# Fitting a nanobody to ferrous iron transport protein A

A histidine on a beta strand marked this site on ferrous iron transport protein A, from the Bacteroidota/Chlorobiota group. Its ring can both form hydrogen bonds and rest against nonpolar side chains, and the starting nanobody gathered its CDR3 loop around it.

Target sequence: MPLHRTKKGQRIRIHSMPHGPLRAQFIRMGISEGDSATCFERLPGGTVVLQKNRQQIAIGRSLANEILIVIVDESKD

Starting nanobody: QVQLQESGGGLVQPGGSLRLSCAASGSVSSIEQMGWYRQPPGKQREWVATISRYGTTVYADSVKGRFAISRDNAKNTVYLQMNDLKPEDTAVYYCNANLRRSMSWGQGTQVTVSS

Here is the predicted structure of the unmutated complex.
């Protein structure tokens, strides 16, 4: 499931990221495969804001569309 | 390791219905999420629907209200009920499963919507 299709309040885990420059950019922001986060907000234009611990990370539509996620239950993950 | 087998594809007229099935075998307890993707002729594979291990369903906007994803845990099978089919729904439909650190894909099943 693409990251940009998440809904506000969904807890997710990053499953797969694209290879190349977009992957490197995401990793530099401190997000990697296996990380858990909550969809804090979806902005107009398709930007997704993730909450990871105390950090909020804004991810543009193009990158969010190429990142695959799984929906998780906070109590089980 | 998980193996996926799709079935239920075929030729149907516009407005018709099909039900796709995806039977999972192998390490099925390791599956964290299942879903459907499709590849229209000459286009990239696109996401269609997802069902989480907790039963949460999410749909692409283009199929919402027409398609329904469901799961039978006893049979380790995921279904895609496709109603009100349109020519633009013509594609190879792929089942996928997410494991913790890997994905499995089925071989695909052809759906053709033609008058």
């Amino acid at each position: 499931m693409p990251l940009h299709r998440t809904k506000k309040g969904q807890r997710i885990r990053i499953h797969s990221m694209p290879h190349g420059p977009l992957r490197a950019q995401f990793i530099r922001m401190g997000i990697s495969e296996g990380d858990s986060a909550t969809c804090f907000e979806r902005l107009p234009g398709g930007t997704v804001v993730l909450q990871k611990n105390r950090q909020q990370i804004a991810i543009g539509r193009s990158l969010a569309n190429e990142i695959l996620i799984v929906i998780v239950d906070e109590s089980k993950d | 390791q998980v193996q996926l087998q799709e079935s239920g594809g075929g030729l149907v007229q516009p407005g018709g219905s099909l039900r796709l099935s995806c039977a999972a075998s192998g390490s099925v307890s390791s599956i964290e999420q299942m879903g459907w993707y499709r590849q229209p002729p000459g286009k990239q594979r696109e996401w269609v629907a997802t069902i989480s291990r907790y039963g949460t369903t999410v749909y692409a906007d283009s199929v919402k209200g027409r398609f329904a994803i469901s799961r039978d845990n006893a049979k380790n099978t995921v279904y895609l009920q496709m109603n009100d089919l349109k020519p633009e729904d013509t594609a190879v439909y792929y089942c996928n499963a997410n494991l913790r650190r890997s994905m499995s894909w089925g071989q695909g099943t052809q759906v053709t919507v033609s008058s």

That histidine was target His15 (numbering is sequential along each chain, with no antibody scheme). The nanobody's CDR1 met the neighbouring strand residues, CDR2 reached the target's C-terminal tail, and the framework covered the target's N-terminus.

All structures and outcomes here were computed, and none was checked by experiment. Each design mutated the baseline, meaning the best nanobody so far, and was compared with it.

## The CDR2 flank and CDR3

The first design changed Val58 to Tyr and Met103 to Pro. Val58 had rested on target Met1, and Met103 on target His15 and Leu68. Predicted affinity was far lower. No reliable complex emerged, though proline's shorter reach and restricted backbone may have been a poor match for the rest of this CDR3.

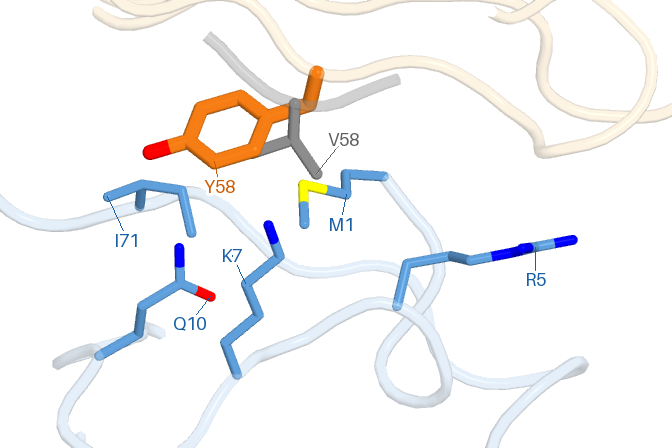
Val58 to Tyr near target Met1, Gln10 and Ile71, with the old side chain gray, the new one orange and target residues blue. Here and below, any dashes link polar atoms that lie close in one sampled model; the discussion ignores those that don't recur across predictions.

Next, Val58 to Tyr, again beside target Met1, was paired with Leu99 to Ala, where the backbone had hydrogen-bonded to target His15. This design underperformed in silico. Tyr58 touched target Met1, Gln10 and Ile71 and hydrogen-bonded to that glutamine, while Ala99 kept the backbone bond. However, binder Asn98 lost its hydrogen bond to target His15, which may have outweighed the gains.

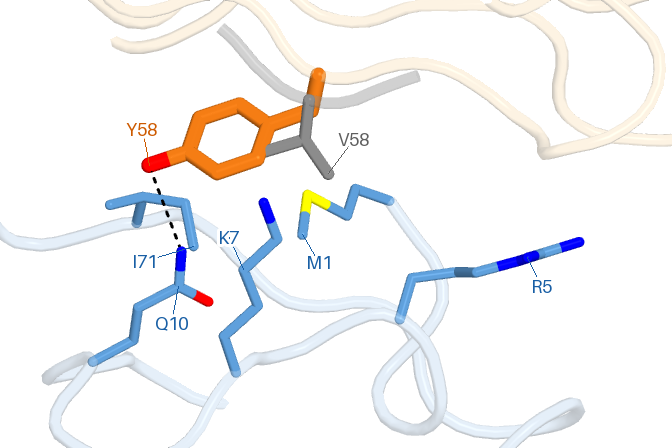
Val58 to Tyr among target Met1, Arg5, Lys7, Gln10 and Ile71.

The third design combined Leu99 to Ala with Met103 to Pro, altering residues that had both contacted target His15. It was expected to be a much weaker binder. Its placement was uncertain, and one possibility is that trimming both side chains left too little nonpolar surface in the loop.

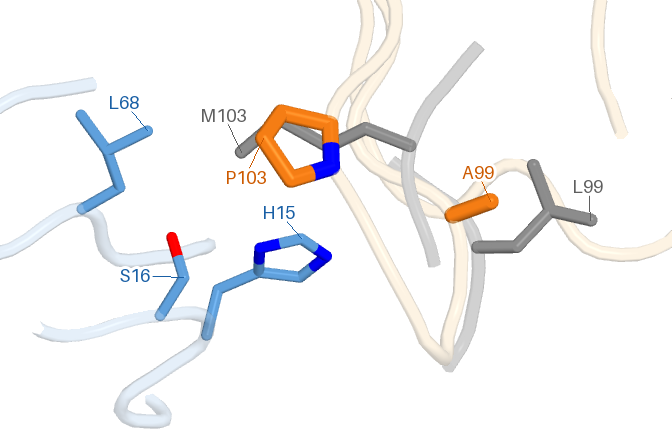
Met103 to Pro and Leu99 to Ala beside target His15, Ser16 and Leu68.

Thr56 to Glu then accompanied Met103 to Pro. Thr56 had only grazed target Gln10 and Ile71, whereas Met103 had lain against target His15 and Leu68. The pair was far inferior by the score and gave no dependable structure. Suspicion fell on the proline, common to each large drop so far, but it had not been tested alone.

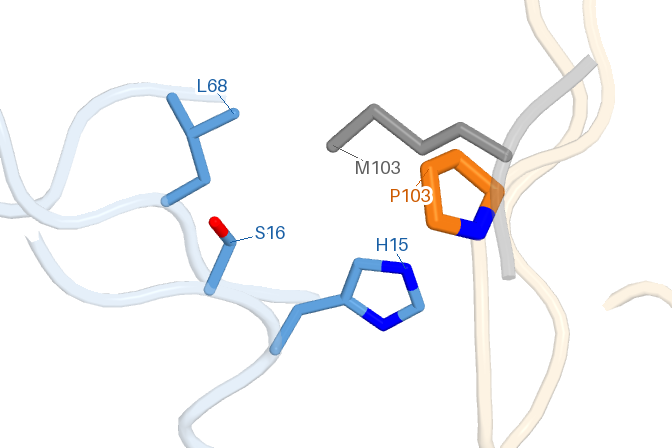
Met103 to Pro with target His15, Ser16 and Leu68.

## The target's tail and Arg13

Another design changed Tyr54 to Trp and Arg100 to Asp. Tyr54 had lain along target Val72, Asp73 and Lys76, and Arg100 against the similarly charged target Arg13. Predicted affinity was essentially unchanged, so the baseline stayed. Trp54 kept those contacts and added hydrogen bonds to target Asp77 and the Asp73 backbone, while Asp100 merely brushed target His15. Losing contact with target Arg13 may have offset both the new bonds and the relief of repulsion.

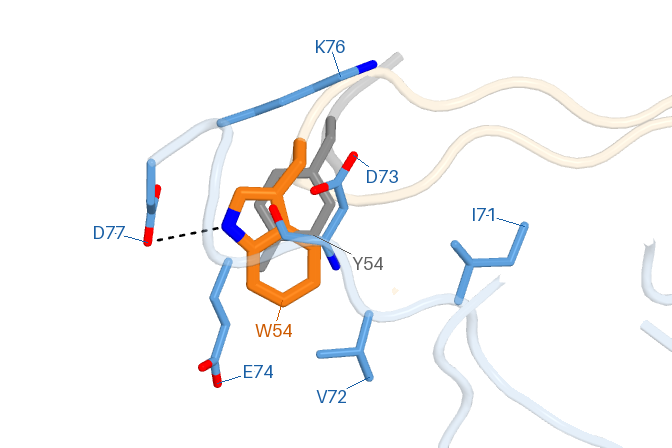
Tyr54 to Trp beside target Val72, Asp73, Lys76 and Asp77.

Arg100 to Asp, next to target Arg13, returned with Ser102 to Leu, where the backbone had hydrogen-bonded to target His15. Together they were expected to hurt. Asp100 now made a backbone bond to that histidine, but Leu102 hardly reached it, suggesting that the loop had settled less favorably.

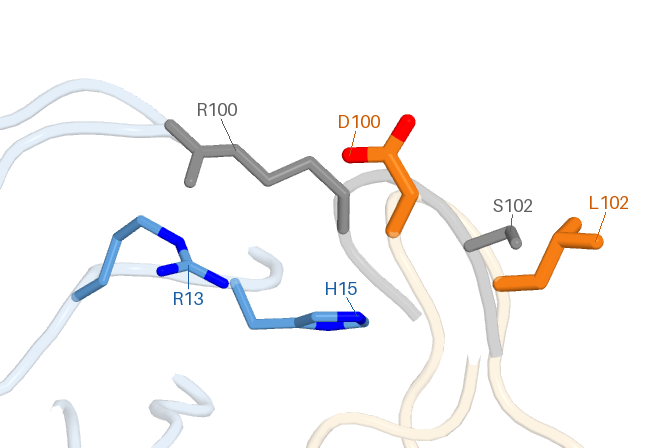
Arg100 to Asp and Ser102 to Leu near target Arg13 and His15.

## The target's strands and Met1

The seventh design changed Gln33 to Trp and Thr50 to Phe. Gln33 had hydrogen-bonded to the backbone of target Ile69 and Ile71 and touched Val70 between them, while Thr50 had contacted target Met1. The design underperformed badly in silico and could not be placed with confidence. Tryptophan cannot reproduce an amide's donor and acceptor pairing, and either ring may have crowded the interface.

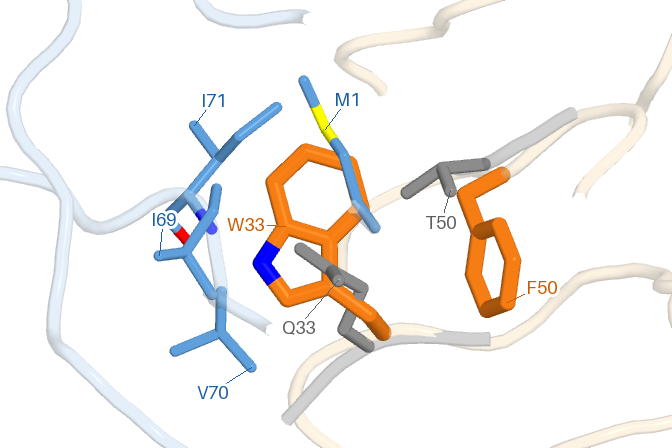
Gln33 to Trp and Thr50 to Phe, laid onto the earlier pose, with target Met1, Ile69, Val70 and Ile71.

Asn98 to Gly came with Leu99 to Arg. Asn98 had touched target His15 and Val70, and both binder residues had hydrogen-bonded to the histidine. A far weaker binder was expected. There were no trustworthy contacts to inspect, but glycine may have left a gap, and arginine added charge to an already positive loop.

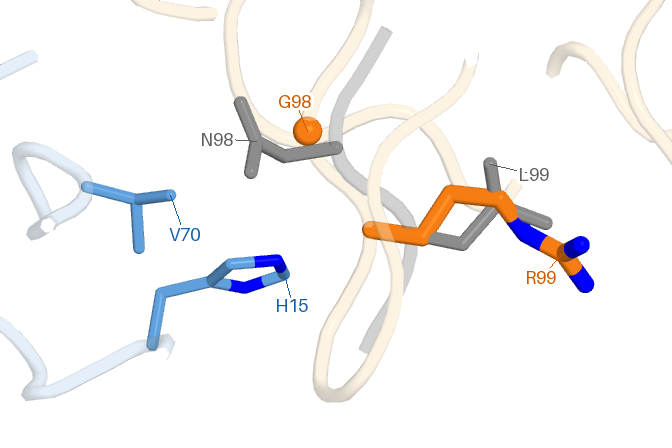
Asn98 to Gly and Leu99 to Arg beside target His15 and Val70.

The next design carried Ser52 to Thr, Asn98 to Asp and Met103 to Asp. Ser52 had touched target Ile71, and the others had covered target His15, Leu68 and Val70. Predicted affinity fell sharply, with no convincing binding mode. Burying carboxylates against leucine and valine is costly, which offers a plausible reason.

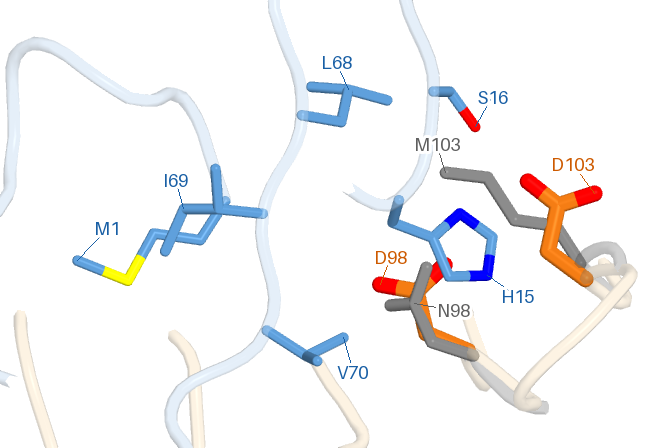
Asn98 to Asp and Met103 to Asp, superimposed on the earlier pose, near target His15, Leu68 and Val70.

Glu32 to Gly was tried with Ser102 to Arg. Glu32 had formed a salt bridge with target Arg13, and Ser102 a backbone bond with target His15. These mutations were expected to hurt greatly. The complex was unresolved, but removing an acid and adding a base probably suited the region around target Arg13 poorly.

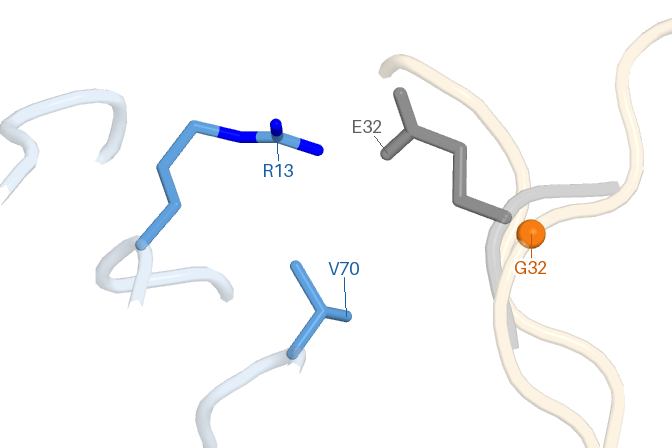
Glu32 to Gly, overlaid on the earlier pose, with target Arg13 and Val70.

Thr50 to Tyr and Arg101 to Lys followed. Thr50 had sat against target Met1, while Arg101 had skimmed target His15. By the score, this design was greatly inferior, and its position on the target was uncertain. Since the lysine swap was conservative, crowding by a ring at position 50 seemed the likelier cause.

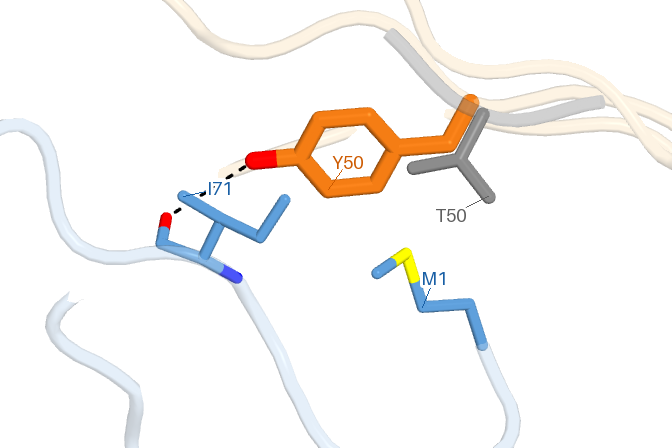
Thr50 to Tyr next to target Met1 and Ile71.

## CDR2 and the patch around target His15

The twelfth design changed Tyr54 to Arg, Leu99 to Ser and Met103 to Glu. Tyr54 had lined the target's tail, Leu99 had bonded through its backbone to target His15, and Met103 had covered that histidine and target Leu68. Predicted affinity was much lower. Without a credible complex the cause remained open, although another acid facing target Leu68 was a reasonable suspect.

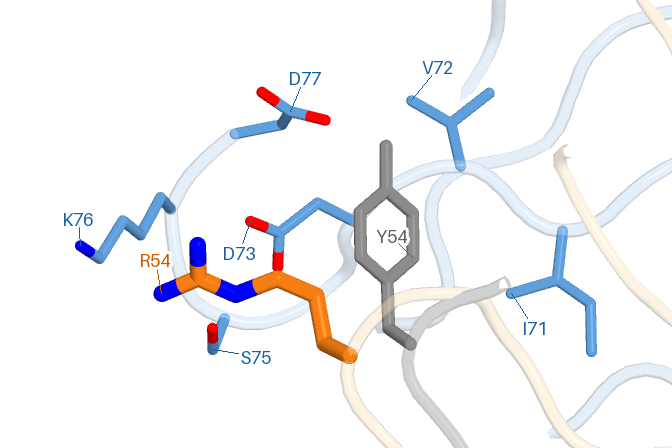
Tyr54 to Arg near target Val72, Asp73, Lys76 and Asp77.

Asn98 to Leu was then combined with Leu99 to Ala and Met103 to Pro. All the old residues had contacted target His15, with Asn98 also reaching target Val70 and Met103 target Leu68. This design outperformed the starting nanobody in silico and became the baseline.

Leu98 spanned target His15, Leu68 and Val70, Ala99 kept its backbone bond, and Pro103 rested on target Leu68. Elsewhere, binder Tyr54 gained a hydrogen bond to target Asp77, Arg100 left target Arg13, and Ser102 lost its bond to target His15. Only Leu98 distinguished this from the third design, so it made the difference in that background, probably by supplying nonpolar coverage that the smaller residues lacked.

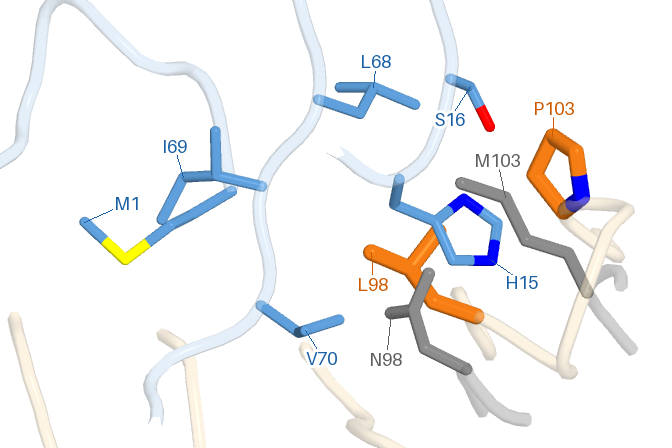
Asn98 to Leu and Met103 to Pro with target His15, Leu68 and Val70.

On that baseline came Val58 to Tyr and Ser102 to Gly. Val58 now lay against target Ile71, and Ser102 scarcely met target His15. The result was expected to be a stronger binder, and both mutations were carried forward. Tyr58 reached target Met1, Gln10 and Ile71, while Gly102 stayed peripheral. Binder Tyr37 regained a hydrogen bond to the target Met1 backbone, although Thr56 lost contact with target Ile71. The ring's wider reach may have helped, but its earlier results suggested a dependence on the accompanying CDR3.

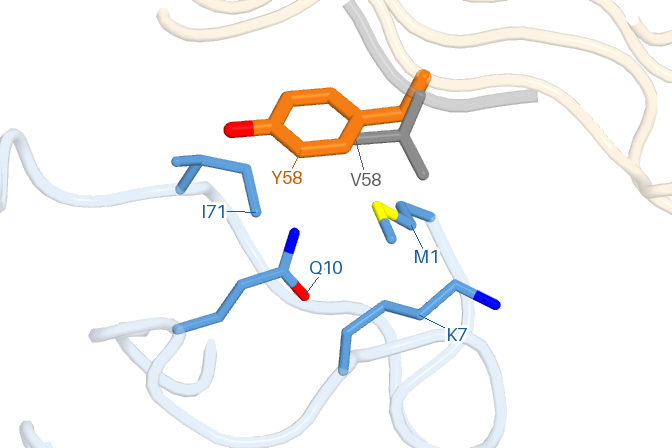
Val58 to Tyr beside target Met1, Lys7, Gln10 and Ile71.

A further design changed Gln33 to Gly, Leu98 to His and Gly102 to Tyr. Gln33 had bonded to the target Ile69 and Ile71 backbone, Leu98 had covered target His15, Leu68 and Val70, and Gly102 had grazed the histidine. It was far inferior by the score. No reliable pose remained, plausibly because both the strand hydrogen bonds and the leucine's packing had been removed.

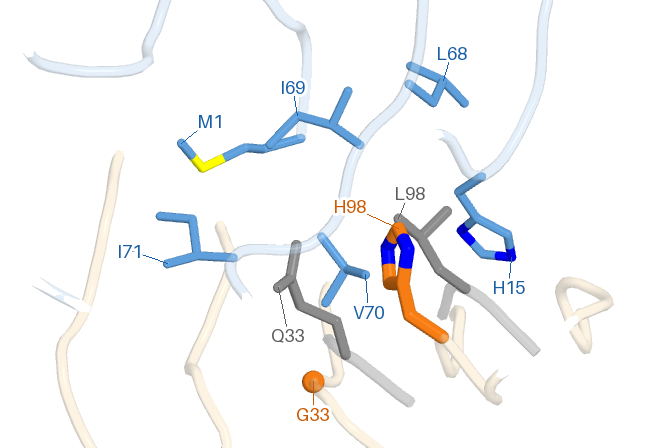
Leu98 to His and Gln33 to Gly near target His15, Leu68, Ile69, Val70 and Ile71.

Ala99 to Asp was paired with Gly102 to Met. Ala99 had made a backbone bond to target His15, which Gly102 had only brushed. Predicted affinity was higher, and both mutations were kept. Local contacts were unchanged and did not explain the gain. Farther away, binder Arg53 formed a salt bridge with target Asp77 and Tyr54 bonded to the target Asp73 backbone, perhaps reflecting a subtle shift in the complex.

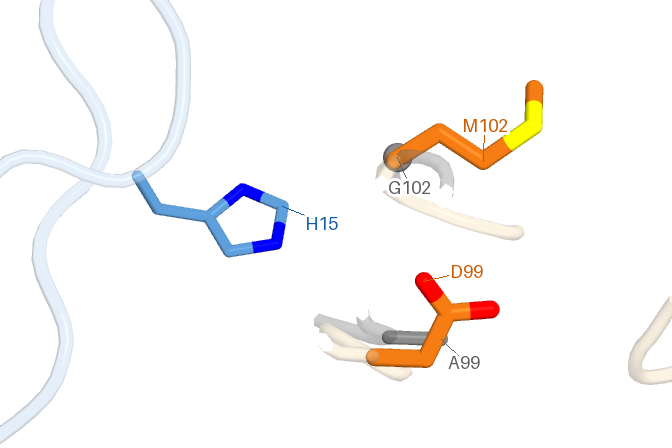
Ala99 to Asp and Gly102 to Met beside target His15.

## The whole interface

That last design was the best overall and was expected to be a far stronger binder than the start. It carried Tyr58, Leu98, Asp99, Met102 and Pro103, and its interface was confidently predicted.

Final nanobody: QVQLQESGGGLVQPGGSLRLSCAASGSVSSIEQMGWYRQPPGKQREWVATISRYGTTYYADSVKGRFAISRDNAKNTVYLQMNDLKPEDTAVYYCNALDRRMPSWGQGTQVTVSS

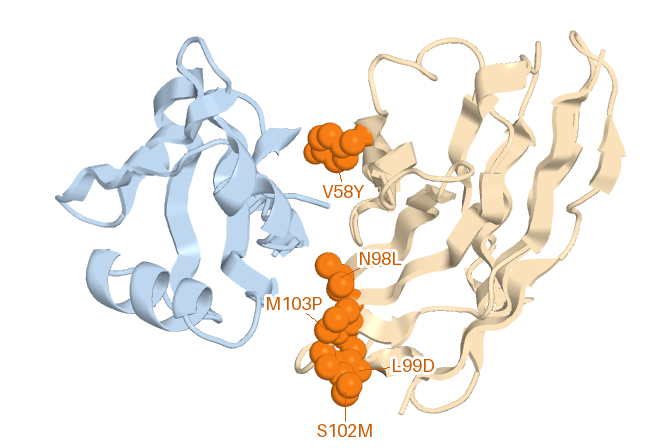
The final complex, with the target pale blue, the binder pale orange and side chains that differ from the start as orange spheres.

The predictions favored a nonpolar residue at binder position 98, with leucine spanning target His15, Leu68 and Val70. Pro103 and Tyr58 were favored only in designs containing that leucine. Position 99 bonded to target His15 through its backbone and accepted quite different side chains, while position 102 ended up peripheral.

Around this patch, the favored designs kept Gln33's amide on the target's strand backbone, Glu32's acid opposite target Arg13, and Tyr37, Trp47 and a small Thr50 against the target's N-terminus. An aromatic residue at 54 and the positive Arg53 engaged the target's tail. Although mutations always came in combinations, the predictions argued against rings at 50, acids at 103, glycine, aspartate or histidine at 98, and giving up Glu32 or Gln33.